Our target was ribosome-binding factor A from Buchnera aphidicola, a protein that helps the small ribosomal subunit mature.

The target sequence was: MLKNFNRAERLGHCFQKELSYILYHNIHDPRLFHKGTITNVSVSRDFKYGKVFIILWSLQNKKKISQYLKILQNASGFISFLLGKRISLRILPKLFFFHDSSFLEGEKISLILKKK

The starting binder was a nanobody, numbered here sequentially rather than by an antibody scheme: EVQLVESGGGLVEAGGSLRLSCVASGLILSSSSTAWFRQVPGQEREFVSHISRFGGITYYADSVKGRFTISRDNAKNAMYLQMNELKPDDTAVYYCAAREVRYYGFGGIFSTNFWGQGTQVTVSS

Backbone model:
């Protein structure tokens, strides 16, 4: 059990690094371009799913945040494809994108409210 | 105990440069998500720059792009903000911040934010 958490955690760190590169360098849609930073990636134990948490530095309007996440989620297949090419994955993970407000709010976050 | 200590602030003429330093103890900056924020009294804390814990990807607020550069020195456990072409609007207290994230399985994450005491930057016209 703990060994699987460590492997998923390490893969999450790898995903965070590579997805940060992809989002910064390979995503040129002006609605997505340079709007935020990936702060964490949580990977399922079977490595098929990834939760990607993003701080949006300049967007404070809930409607704009929701629009950003919807656009990003619609691109998730393309992003997962690029991720698979960069780290040679056999199974392309299904990615879900979430707003991370904890850094700007000064709060501890332990819940994923939209993922219920 | 985690402690972040900023230094390098001061008074500078418009167009000048300053380099801010943030030295950490009690946590490893290179494995943390770290950022600079600034605050003018009576206003909300404003994001300035961020450097990711993995890959070293940097992000800047639009108001400072091209003028400010964030960097990290792992041997000194320090983060820096090089500020060039300073403007009166850059006048603020600058804070170093670090975010420690603990993996809490696939169901969620747990994070803790740490802040320094701040260093004053004043840009005169």
């Amino acid at each position: 059990m703990l060994k699987n958490f460590n492997r998923a955690e390490r893969l999450g760190h790898c995903f965070q690094k590579e997805l940060s590169y992809i989002l910064y360098h390979n995503i040129h849609d002006p609605r997505l371009f340079h709007k935020g930073t990936i702060t964490n990636v949580s990977v399922s134990r079977d490595f098929k799913y990834g939760k990607v948490f993003i701080i949006l530095w300049s967007l404070q309007n809930k409607k704009k945040i929701s629009q950003y996440l919807k656009i990003l989620q619609n691109a998730s297949g393309f992003i997962s494809f690029l991720l698979g090419k960069r780290i040679s994955l056999r199974i392309l993970p299904k990615l879900f994108f979430f707003h991370d407000s904890s850094f700007l709010e000064g709060e501890k976050i332990s819940l994923i409210l939209k993922k219920k | 105990e985690v402690q972040l200590v900023e230094s390098g602030g001061g008074l500078v003429e418009a167009g000048g440069s300053l380099r801010l330093s943030c030295v950490a103890s009690g946590l490893i900056l290179s494995s943390s998500s770290t950022a600079w924020f600034r605050q003018v009294p009576g206003q909300e804390r404003e994001f300035v720059s961020h450097i990711s814990r993995f890959g070293g990807i940097t992000y800047y607020a639009d108001s400072v792009k091209g003028r400010f550069t964030i960097s990290r020195d792992n041997a000194k456990n320090a983060m820096y903000l090089q500020m060039n072409e300073l403007k009166p609007d850059d006048t603020a207290v600058y804070y170093c911040a670090a975010r420690e994230v603990r993996y809490y399985g696939f169901g969620g994450i747990f994070s803790t934010n740490f802040w320094g005491q701040g260093t004053q930057v004043t840009v005169s016209s």

The target's site spanned a helix bearing Gln16, Tyr21, Tyr24 and His25, strands bearing Thr39, Asn40 and Ser42, a loop with Trp57, and the stretch from Asp100 to Phe103. Every structure and binding effect here came from prediction, so these are plausible guesses rather than measurements. Each mutant was compared with the reference, meaning the best design up to that point.

We begin in CDR2 with Ile57Tyr, which was predicted to improve binding greatly. Isoleucine had only grazed the target's Ser20 and Tyr24, whereas tyrosine lay against both and reached Tyr21 and His25. Its longer, flat side chain presumably suited this aromatic helix face. The mutant became the reference.

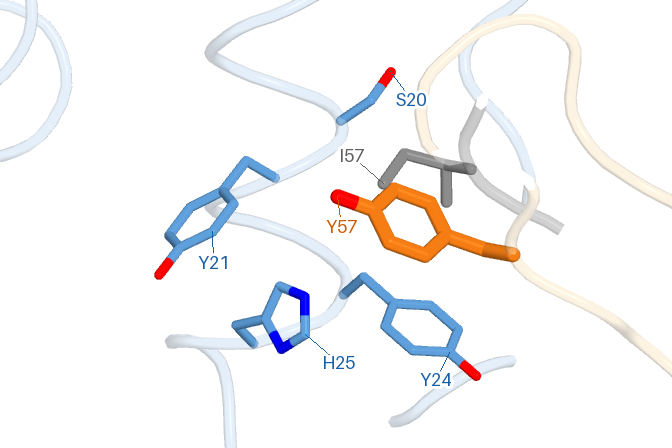
Ile57Tyr is shown with the old side chain in gray, the new one in orange, and the target's Ser20, Tyr21, Tyr24 and His25 in blue. Only one of the repeated predictions is pictured each time, with dashes for its possible hydrogen bonds; a bond that most other predictions lack is treated as absent in the text.

Phe54Val with Tyr57Arg, both in CDR2, ranked far worse. The binder lost the rings that had rested on the target's Gln16 and Lys17 and on its aromatic patch. No reliable pose emerged, and neither mutation could be blamed alone.

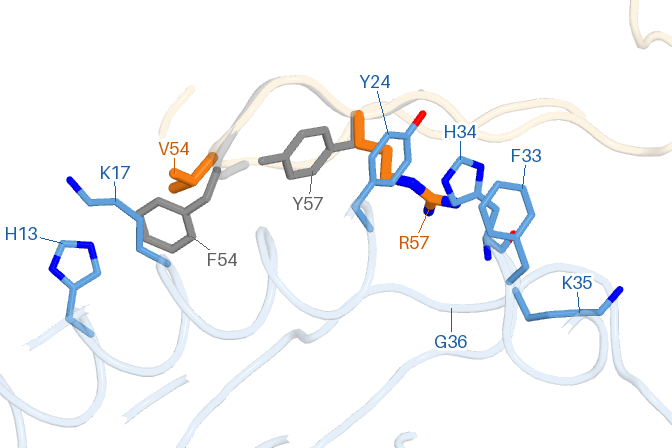
Tyr57Arg and Phe54Val are overlaid on the earlier pose, near the target's Lys17, Tyr24 and His34.

In CDR3, Tyr103Ser left the ranking essentially unchanged. Tyrosine had leaned on the target's Glu9 and Ser42, while serine merely brushed Glu9 and Asn40. That ring apparently contributed little, and the reference stayed.

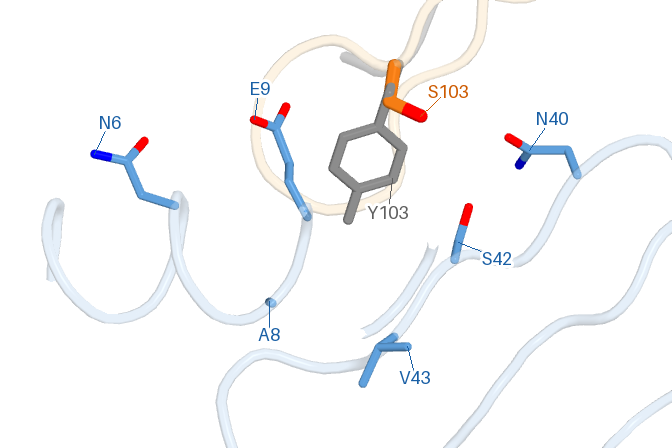
Tyr103Ser is shown beside the target's Glu9, Asn40 and Ser42.

Arg99Asp, also in CDR3, was predicted to impair binding. Arginine had formed a salt bridge with the target's Asp100 and a hydrogen bond to Ser102. Aspartate still touched the target's Phe103 but lost both bonds and put a negative charge near Asp100, which probably explained the setback.

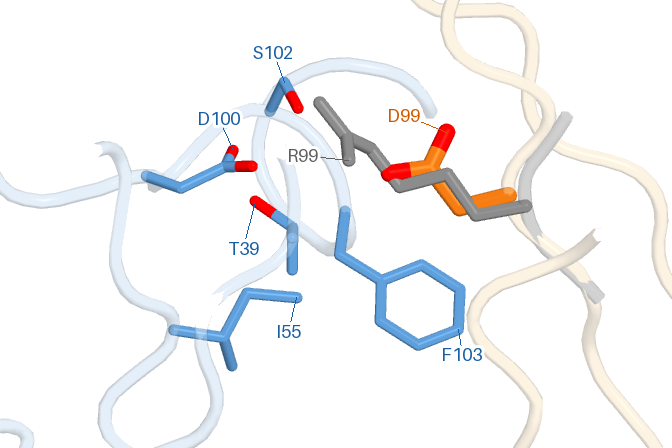
Arg99Asp is shown with the target's Asp100, Ser102 and Phe103.

Ser33Ala in CDR1, Tyr59Phe in CDR2 and Ser111Ala in CDR3 together ranked about level with the reference and were not kept. Ala33 settled against the target's Phe103, and Ala111 remained marginal. Phe59 lost the hydrogen bond to the target's Gly36 backbone but retained its contacts with Tyr24, His34, Gly36 and Trp57, suggesting that the ring mattered more than the hydroxyl.

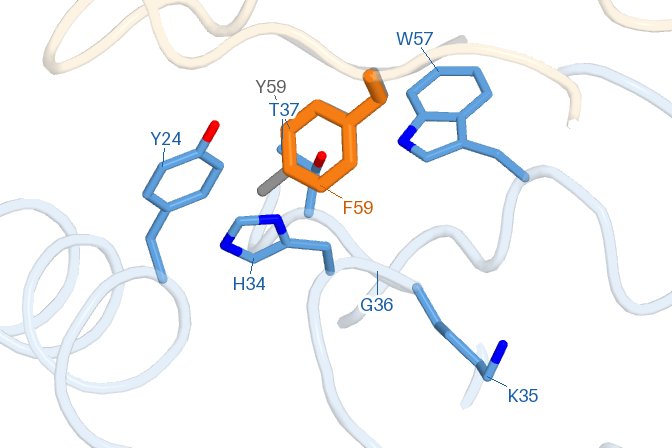
Tyr59Phe is shown among the target's Tyr24, His34, Gly36 and Trp57.

Combining Tyr57Glu, Tyr59Thr and, in CDR3, Phe106Gln was predicted to impair binding severely. Besides two CDR2 rings, this removed the one covering the target's Ser42, Val43, Ser44 and Lys51. The binder could no longer be placed with confidence, perhaps because polar replacements could not supply so much nonpolar surface.

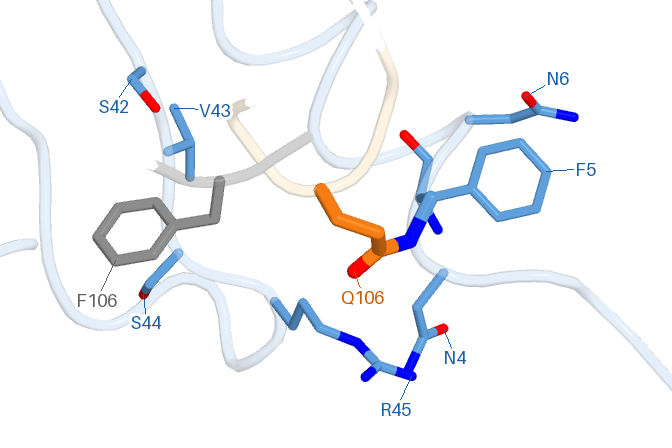
Phe106Gln is shown near the target's Ser42, Val43 and Ser44.

Ser30Arg in CDR1 made no appreciable difference to the ranking. Neither side chain made lasting contact with the target, so the new charge had no evident partner. The reference stood.

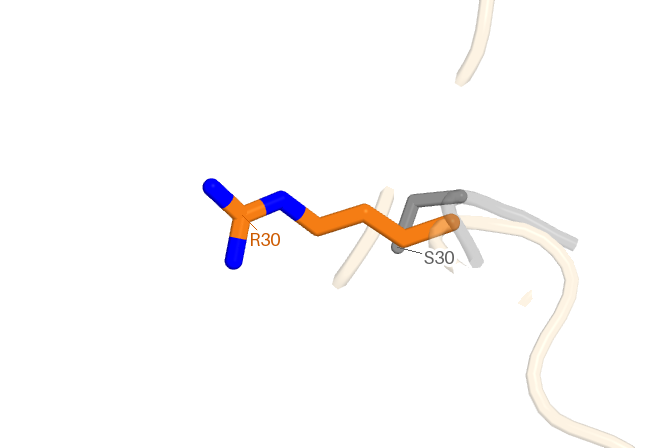
Ser30Arg is shown with no target residue near enough to draw.

A mutant carrying Phe54Leu, Tyr57Asn and, in CDR3, Phe110Tyr ranked far worse and gave no trustworthy pose. The binder's Phe110 had hardly touched the target, so the loss of both CDR2 rings from the helix was the likelier cause.

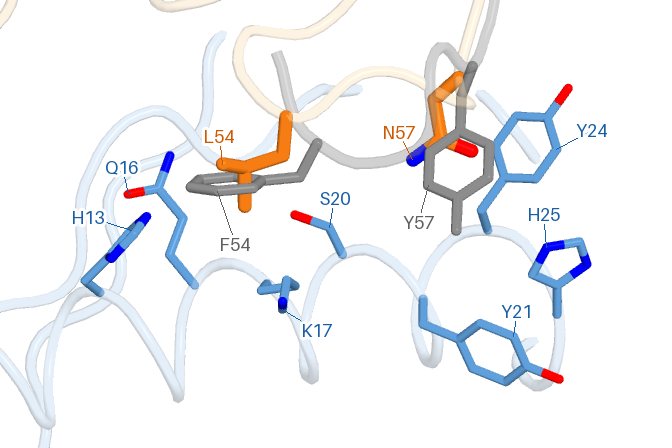
Tyr57Asn and Phe54Leu are overlaid on the earlier pose, by the target's Gln16, Lys17, Tyr21 and Tyr24.

Tyr104Val with Asn113Val, both in CDR3, was predicted to improve binding, and this pair entered the reference. Val104 skimmed the target's Asn40 and Ser42, where tyrosine had made no steady contact. Val113 traded a hydrogen bond to the target's Ser102 backbone for close contact with Ser102 and Phe103. A nonpolar neighbor plausibly suited that ring, although the mutations were not separated.

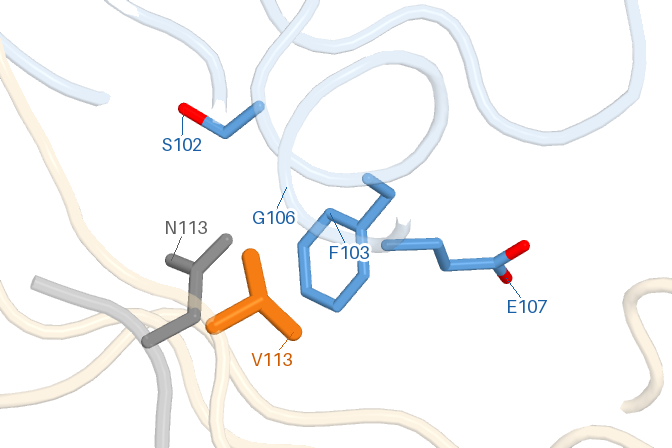
Asn113Val is shown against the target's Ser102 and Phe103.

Tyr57Trp with Ser111Asp ranked much worse. The binder's tryptophan kept the target's Ser20, Tyr21 and Tyr24 but lost His25, and the binder's Tyr59 lost Tyr24. Asp111 gave up serine's faint contact with the target's Ser102. The larger ring may have fitted poorly, or the new charge may have been unwelcome near an acidic stretch, but with other contacts gained, the size of the drop was not well explained.

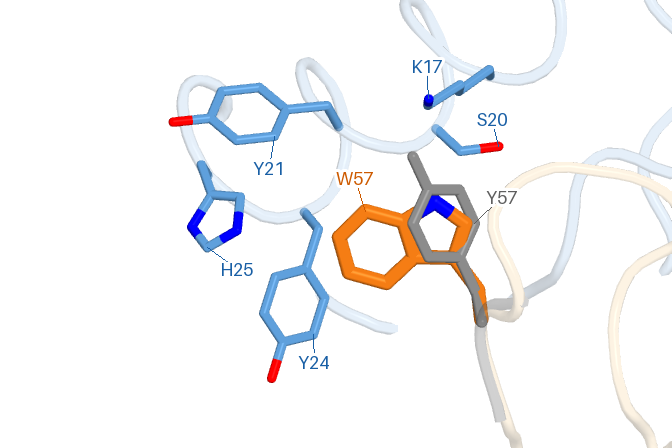
Tyr57Trp is shown with the old binder overlaid on the new pose, beside the target's Tyr21, Tyr24 and His25.

Tyr57Glu, Arg99Gly and, in CDR3, Ile109Asp were together predicted to impair binding. Glu57 touched the target's Tyr24 and hydrogen-bonded to His25, but lost Ser20 and Tyr21. Asp109 kept isoleucine's contacts with the target's Asn40 and Phe53, adding hydrogen bonds to Asn40 and Ser42. These gains apparently could not offset the missing ring and the loss of arginine's salt bridge and hydrogen bonds.

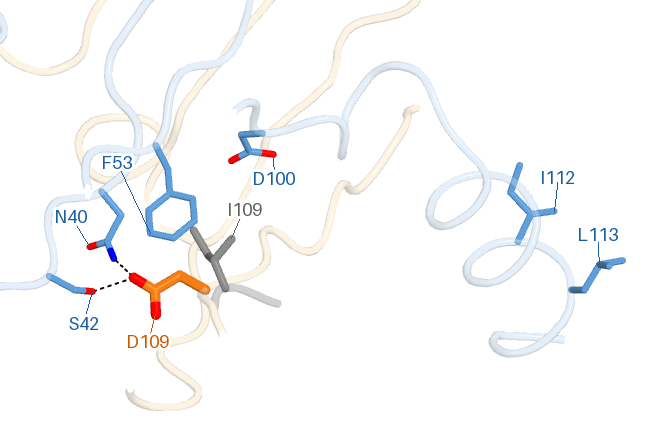
Ile109Asp is shown with the target's Asn40, Ser42 and Phe53.

Phe54Ser with Val104Asn ranked far below the reference. Neither new residue held on to the target, and the binder's Ile109 lost Asn40. Val104 had made only light contact, so uncovering the target's Gln16 and Lys17, whose long side chains can support a ring, was probably the greater loss.

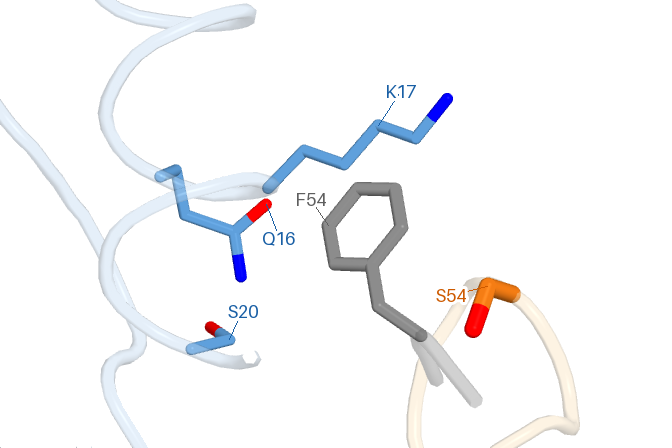
Phe54Ser is shown opposite the target's Gln16, Lys17 and Ser20.

Ser33Ile, Phe110Pro and Ser111Arg together ranked better and were carried forward. Where serine had been barely within reach, Ile33 nestled against the target's Thr39, Trp57 and Phe103, a natural setting for a branched hydrophobic residue. Pro110 and Arg111 made only glancing contacts around the target's Ser102. The pose also shifted, and the backbone of the binder's Gly107 gained a hydrogen bond to Ser42, so the credit belonged to the combination.

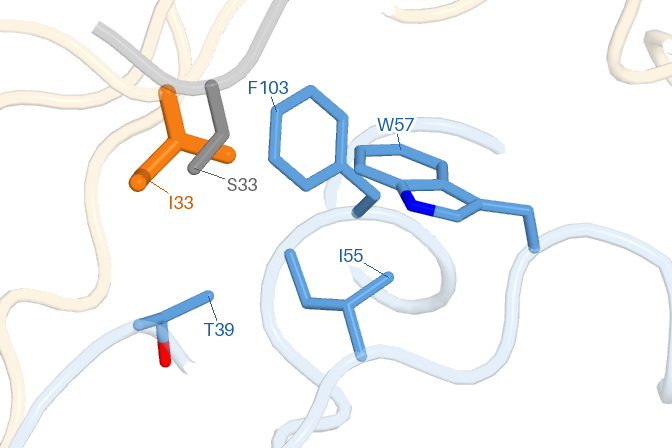
Ser33Ile is shown among the target's Thr39, Trp57 and Phe103.

Val101Ser with Ile109Arg, both in CDR3, was predicted to leave binding much as it was, and was not adopted. Position 101 stayed peripheral, while Arg109 abandoned isoleucine's contacts with the target's Asn40, Phe53 and Asp100. The pose moved, and new CDR2 contacts with the target's Ser20 and Tyr24 may have compensated.

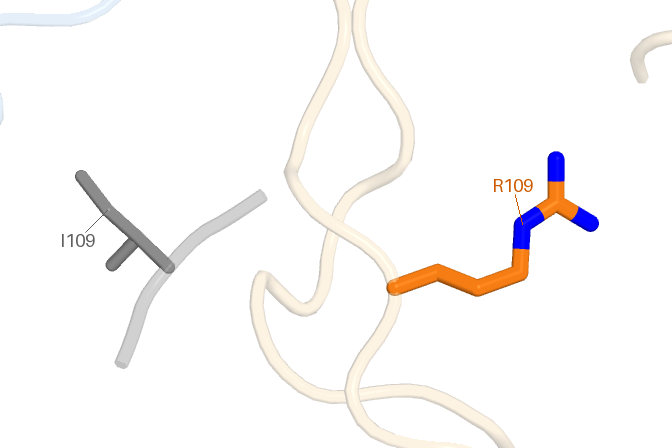
Ile109Arg is shown with the old binder overlaid on the new pose and no target residue close enough to draw.

Tyr57Ile with Val113Asp ranked worse. In a shifted pose, Ile57 retained the target's Tyr24 but lost Tyr21 and His25, including the hydrogen bond tyrosine had made to His25. Asp113 kept only the target's Phe103, an unlikely partner for a charge. The binder's Arg111 gained a salt bridge to Asp100, evidently without making up the difference.

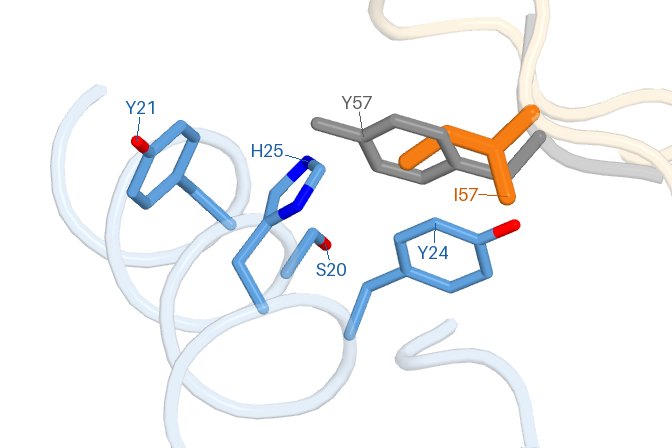
Tyr57Ile is shown facing the target's Tyr21, Tyr24 and His25.

Tyr59Asp with Val113Asn was predicted to impair binding. The pose shifted, and Asp59 only brushed the target's Trp57 and Ser58, leaving Tyr24, His34 and Gly36 behind. Asn113 hydrogen-bonded to the backbone of the target's Ser102 and Phe103. Again, new polar bonds seemed a poor exchange for a well-seated ring.

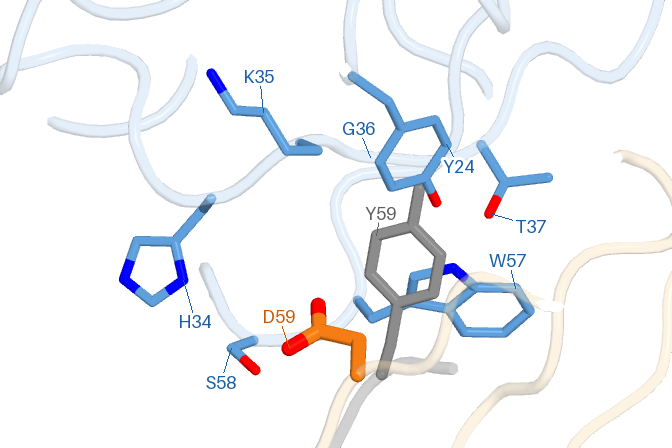
Tyr59Asp is shown near the target's Tyr24, His34, Gly36 and Trp57.

The best design overall therefore carried Ser33Ile, Ile57Tyr, Tyr104Val, Phe110Pro, Ser111Arg and Asn113Val. It ranked far better than the start, with a confidently predicted interface.

Its sequence was: EVQLVESGGGLVEAGGSLRLSCVASGLILSSSITAWFRQVPGQEREFVSHISRFGGYTYYADSVKGRFTISRDNAKNAMYLQMNELKPDDTAVYYCAAREVRYVGFGGIPRTVFWGQGTQVTVSS

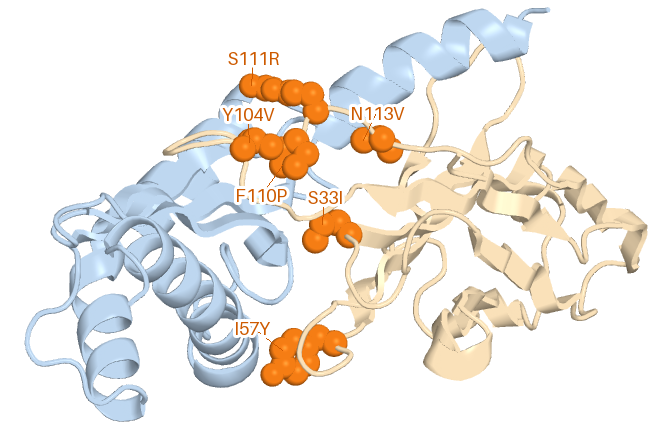
The final complex is shown with the target in pale blue, the binder in pale orange, and the mutated side chains as orange spheres.

So what did this target want? The predictions favored aromatic CDR2 residues, most clearly tyrosine at binder position 57 against the target's Tyr21, Tyr24 and His25. They also favored phenylalanine at 54 over the target's Gln16 and Lys17, and tyrosine or phenylalanine at 59 beside His34, though those positions changed only in combinations. At 99, they favored arginine facing the target's Asp100.

Around the target's Trp57 and Phe103, the preferred designs placed hydrophobic Ile33 and Val113, alongside framework Phe37, Phe47 and Trp115. The binder's Phe106 covered the region around Ser42 but was never tested alone, while positions 30, 101, 103 and 109 appeared more tolerant. The predictions argued against placing an acid beside the target's Asp100, replacing Tyr57 even with a larger ring, or trading the CDR2 rings for small or polar side chains.